Client: The target is a SpoIIAA-like protein from Ohtaekwangia: MITRLHTVEGITLDFDSSVPYLLATYTGYATSQDFRSHCEFGITCVRQKVAEHGKVAWLTDLRKSEIFMEDDVKWTNEYWNVQVYESGLRYFALVMAENIFAAMNVEEFMEEHKRRKEPLVIKLFSDMESAAAWCREMLAV

The starting minibinder is: MKFTEEEKEIIREKFVEAFSSVISKNSGRISEEEAEKLFDDMDRMLKKFIKNKSQEFLEWLLR

Modelled complex:
Amino acid sequence: MITRLHTVEGITLDFDSSVPYLLATYTGYATSQDFRSHCEFGITCVRQKVAEHGKVAWLTDLRKSEIFMEDDVKWTNEYWNVQVYESGLRYFALVMAENIFAAMNVEEFMEEHKRRKEPLVIKLFSDMESAAAWCREMLAV
Amino acid sequence: MKFTEEEKEIIREKFVEAFSSVISKNSGRISEEEAEKLFDDMDRMLKKFIKNKSQEFLEWLLR
């Protein structure tokens, strides 16, 4: 069952109970305020879904995303990734952006995550089906 | 490995065109302050692209 949990301009958050995963879908530009608001709400959703289902994955669909502010990318690495891991998240899938700026934002994000050597597993995919399949596989073990 | 000066100019033009499109599409939602910060971010991305990317990424950019 798929449930819409949250929306801001440019970002929707859905829950698919069959995996389970939280799906953030980006369409266009989201302001820094809306992006961070979405991310903060997402932390509460991770905690709730782990409590209810014992597990949850996170899937971010960036195919139609546009540029992110570099400060927001840094904030995500330094704060959000830590907070969701502490809330019970273990697997975070990203679907590759089509826009050059968002793609370079993701590259920086992935490189910084690697440097930080944190236990959250973040993986980049070329399509939604591969990302969803990975989330199912990781949570089944 | 390195881009020629002619290639660098093409890359700059494409980055500026793409950035202008993003700003224009979202003008009602991007404040002037945010636009200035995003422009500075784009400029840094452009410099990183020229420094670190190969010819295959130029082909991707030009499509």

Consultant: All structures and outcomes here are model predictions, not experimental measurements.

Client: What does A18Y/R29E/E34K do to the binder?

Consultant: Predicted binding is greatly reduced. In helix 1, Y18 reaches beyond target F101 to E66, I67 and N99, but the pose shifts and binder F19 leaves F101. E29 forfeits arginine's salt bridge to target E9 and hydrogen bond to the Y29 backbone. K34, in helix 2, touches target T31. Crowding and charge reversal could both contribute.

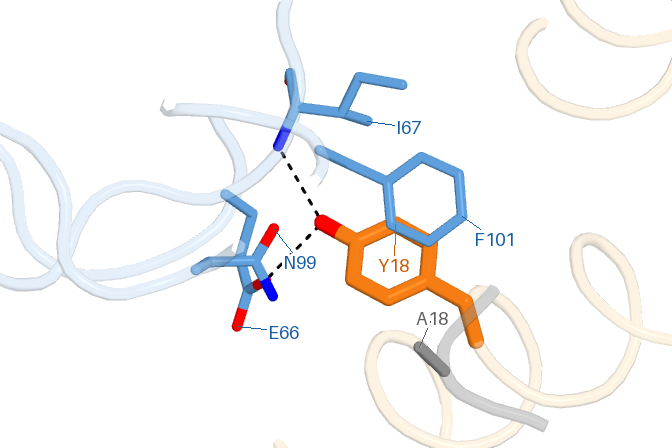
A18Y beside target E66, I67, N99 and F101, with the old side chain gray, the new orange and target residues blue. Only one of the repeated predictions is pictured each time, with dashes for its possible hydrogen bonds; the text goes by what most predictions agree on, which may be fewer bonds.

Client: What about E34S/M42W/F49A, in helix 2?

Consultant: It comes out far behind the start in the prediction. S34 makes little contact, and W42 adds target I67 to methionine's contact with F101. A49 gives up phenylalanine's packing against target I100 and M104, possibly leaving that hydrophobic patch poorly covered.

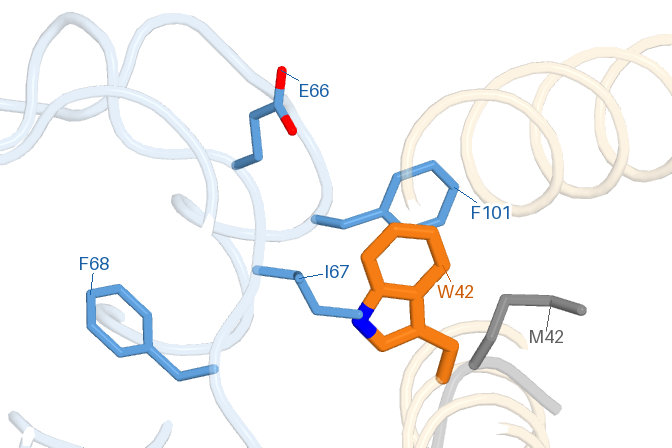
M42W with target E66, I67, F68 and F101.

Client: And V22K/R29K/M45Q?

Consultant: A large predicted loss, with no reliable placement of the binder, so the new contacts are unknown. Originally, binder V22 lies against target E66, R29 pairs with E9, and M45 covers F101 and M104. Polar replacements for valine and methionine may weaken the packing.

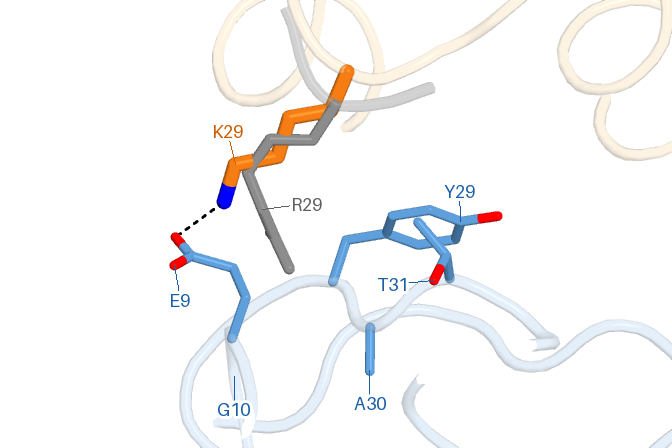
R29K with target E9, G10, Y29, A30 and T31.

Client: How does A18V/F19H/R29S fare, in helix 1?

Consultant: Predicted binding falls sharply. V18 still touches target F101, but H19 loses phenylalanine's hold on it. S29 only grazes target T31, without arginine's salt bridge or backbone hydrogen bond. Either loss could matter.

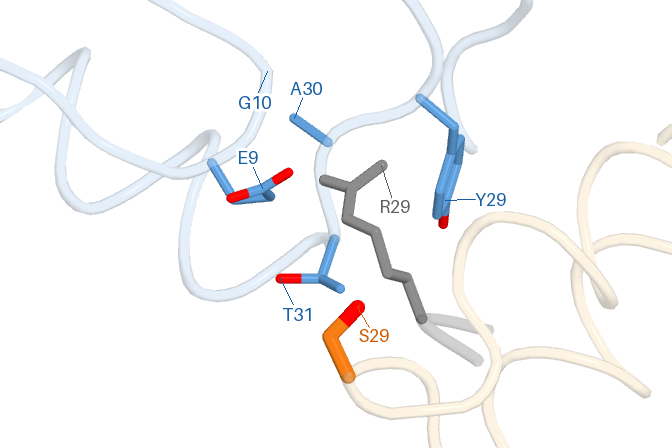
R29S with target E9, G10, Y29, A30 and T31.

Client: What happens with L62K, in helix 3?

Consultant: It falls behind in the prediction. Neither side chain steadily touches the target. Binder F15 slips off target I100 and binder E34 meets T31, but the contacts offer no clear explanation.

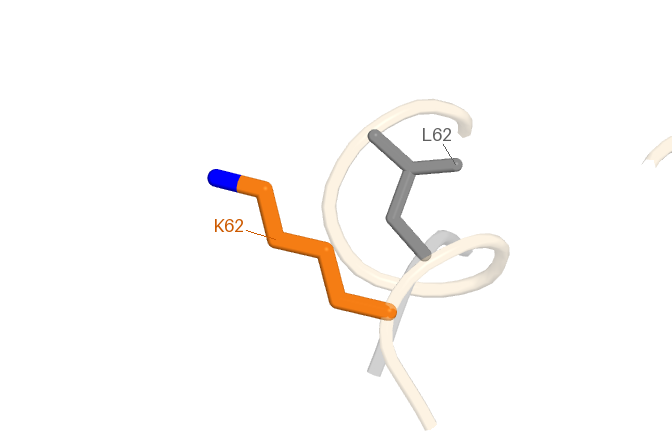
L62K, with no target residue close enough to draw.

Client: And F39L, in helix 2?

Consultant: Predicted binding is essentially unchanged. Neither residue engages the target, and leucine presumably preserves enough hydrophobic bulk. The start remains the working design.

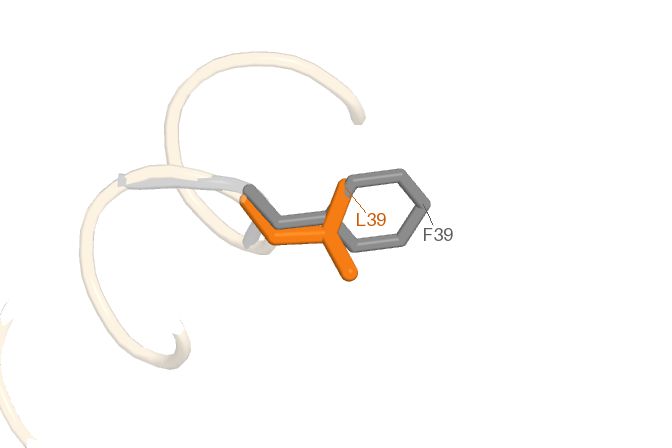
F39L, with no target residue near enough to show.

Client: What does A18G/E32K/K53Y give?

Consultant: A predicted gain, making this candidate the working design. In the loop after helix 2, Y53 replaces lysine's salt bridge to target E107 with a hydrogen bond and lays its ring against M104. G18 barely reaches target F101, while binder position 32 stays off the interface. Binder F19 and V22 gain target I67, and V22 also meets Y29, although binder N26 loses its hydrogen bond to E66. The ring and the extra room at 18 may both help, but neither is isolated.

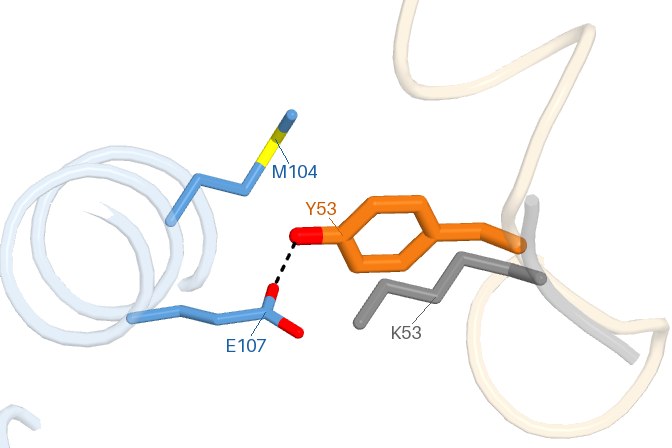
K53Y with target M104 and E107.

Client: From there, what about F19Q/K25E/R44Y?

Consultant: Predicted binding is much reduced. Q19 abandons most of the packing on target I67 and F101. E25 in helix 1 and Y44 in helix 2 lose salt bridges to target E66 and E70, respectively. Removing positive charges probably suits this acidic surface poorly.

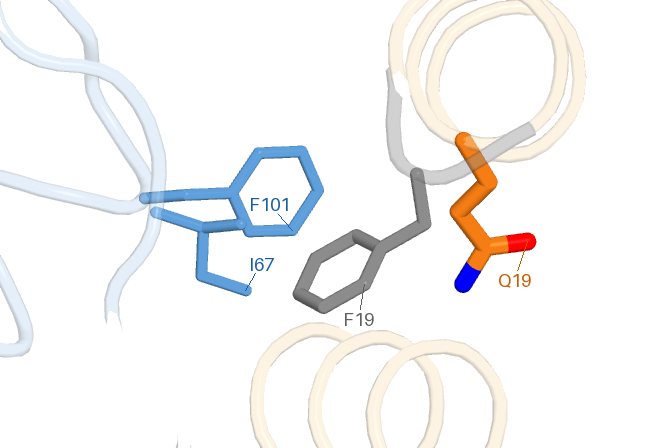
F19Q with target I67 and F101.

Client: And E34L alone?

Consultant: That brings a large predicted loss. In the working design, binder E34 hydrogen-bonds to target Y29 and the S32 backbone, and rests against Y29, T31 and M69. Leucine keeps only M69. It cannot form side-chain hydrogen bonds, which suggests those bonds anchor this end of helix 2.

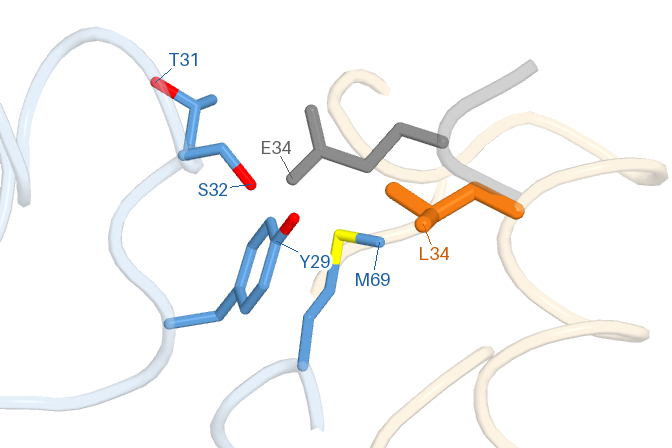
E34L with target Y29, T31, S32 and M69.

Client: How about V22I/N26P/K37Q?

Consultant: The prediction puts it far behind the working design. I22 keeps target Y29, E66 and I67, and Q37 keeps M69. P26 loses asparagine's contact with target Y29, and binder F19 comes away from I67 and F101. Proline lacks a backbone NH and may distort helix 1, though it is not tried alone.

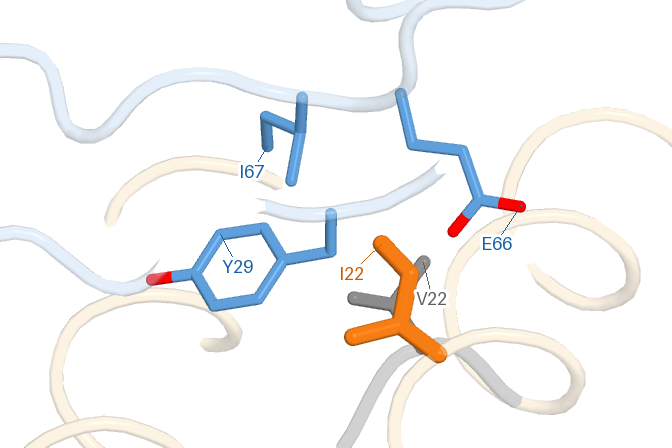
V22I with target Y29, E66 and I67.

Client: What does F19Q do by itself?

Consultant: Predicted binding is reduced. Glutamine makes no steady contact where phenylalanine covers target I67 and F101, so this hydrophobic pair seems to favor a nonpolar ring. The loss is smaller than with F19Q/K25E/R44Y, implying that at least one of those other mutations also costs something.

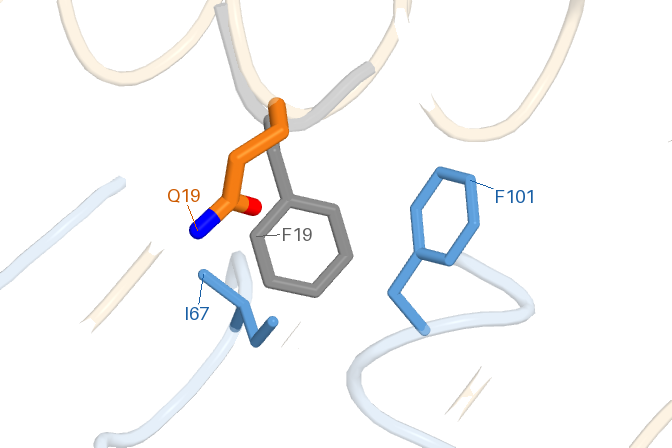
F19Q alone, beside target I67 and F101.

Client: And L38W/Y53P/F57M?

Consultant: The predicted loss is large. In helix 2, W38 keeps leucine's partners, target Y29, I67 and M69, but nearby binder E34 loses its hydrogen bonds, perhaps through crowding. P53 gives up target M104 and E107. In helix 3, M57 packs against target I100, A103 and M104, where phenylalanine only brushes I100, yet the combination still suffers.

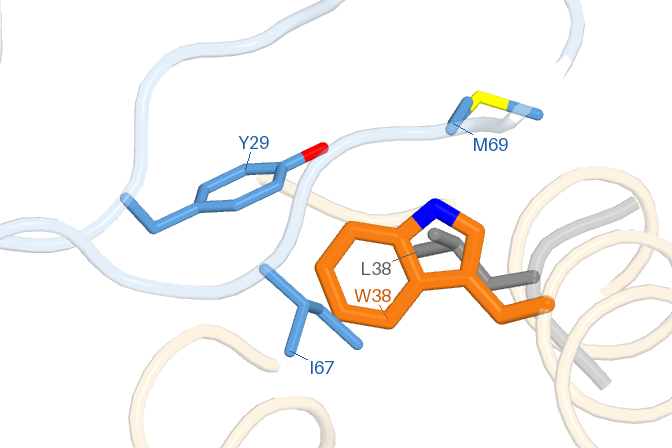
L38W with target Y29, I67 and M69.

Client: What about L61I, in helix 3?

Consultant: It comes out behind in the prediction. Leucine sits against target I100 and F101, whereas isoleucine scarcely reaches I100. Binder K48 also loses its salt bridge to target E111. Since the two side chains are isomers, shape probably matters here.

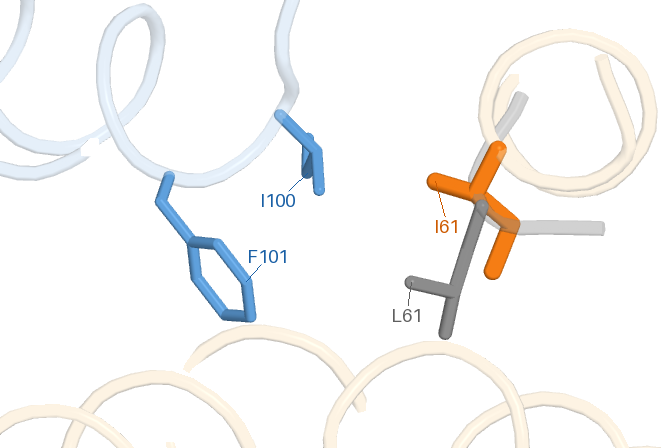
L61I with target I100 and F101.

Client: And K37Y, in helix 2?

Consultant: Predicted binding stays about level, and the mutation is not kept. Tyrosine lies against target M69 as lysine does, suggesting that this contact needs no positive charge. Binder K48's salt bridge to target E111 disappears without evident cost.

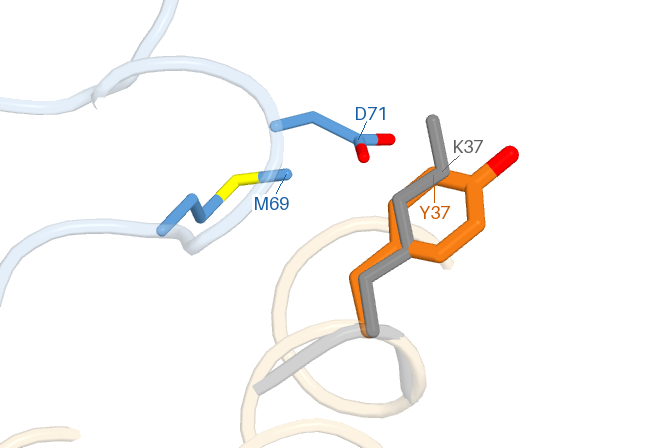
K37Y with target M69 and D71.

Client: What does F57D do?

Consultant: Predicted binding is improved, and F57D joins the working design. Both side chains only graze target I100, while binder F49 now packs against it. Removing a bulky ring may let helices 2 and 3 settle differently, but the contacts explain little of the gain.

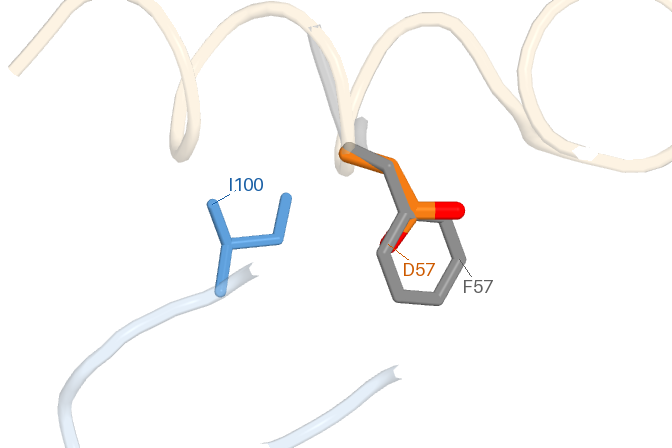
F57D with target I100.

Client: How about F15G, in helix 1?

Consultant: Predicted binding drops steeply. Phenylalanine covers target F101 and M104; glycine hardly touches F101. Binder F19 also loses target I67 and F101, and binder V22 loses I67. The ring appears to help seat the helix, which glycine may also make floppier.

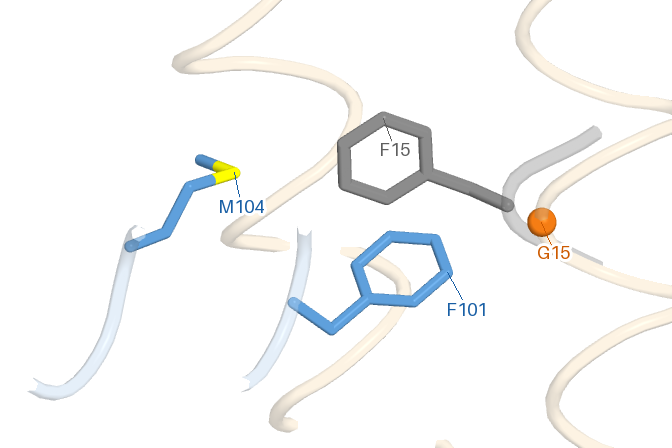
F15G with target F101 and M104.

Client: And F15D/F19Y/K37F?

Consultant: A predicted loss. Y19 retains target I67 and F101, and F37 retains M69. D15 touches target F101 but loses M104, and binder M45 leaves F101. A charge against this hydrophobic patch is a plausible cause, though the three mutations are not separated.

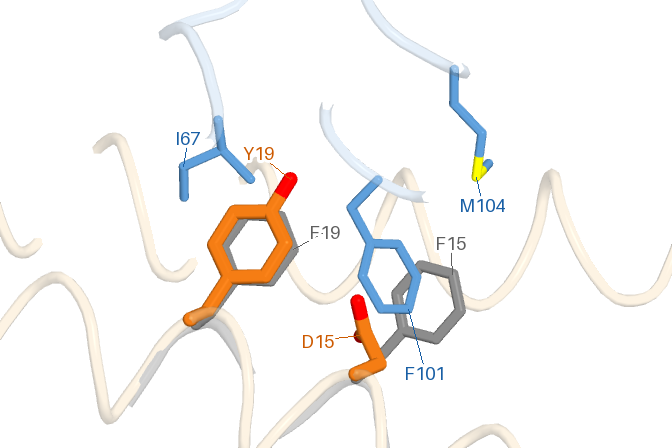
F19Y and F15D with target I67, F101 and M104.

Client: Which design is best overall?

Consultant: The one carrying A18G/E32K/K53Y/F57D, with a confidently modelled interface and a large predicted gain over the start: MKFTEEEKEIIREKFVEGFSSVISKNSGRISKEEAEKLFDDMDRMLKKFIKNYSQEDLEWLLR

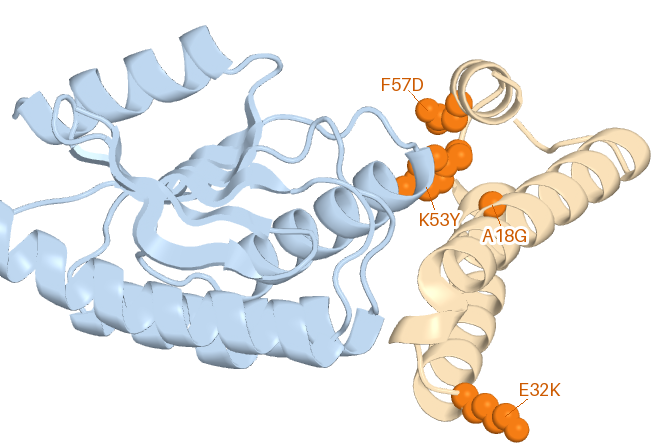
The final complex, with the target pale blue, the binder pale orange and side chains that differ from the start as orange spheres.

Client: So what does this target want from a binder?

Consultant: The predictions favor hydrophobic cover over target I67, I100, F101 and M104, supplied by binder F15, F19, M45, F49, W60 and L61. Single mutations support rings at 15 and 19 and leucine's shape at 61. Binder V22 and L38 extend the packing to target Y29, beside the hydrogen bonds of binder E34, where leucine is a poor substitute.

Around the edge, the best design pairs binder K25, R29, R44 and K48 with target E66, E9, E70 and E108/E111, respectively. It also has glycine at 18 and tyrosine at 53, favored only in combination, and aspartate at 57. Positions 37 and 39 tolerate some change.

The predictions disfavor shrinking the hydrophobic anchors or making them polar, and replacing leucine with lysine at 62. Less certainly, since these changes come in groups, they argue against stripping the edge's positive charges, adding bulk at 18 or 38, and placing proline at 26 or 53.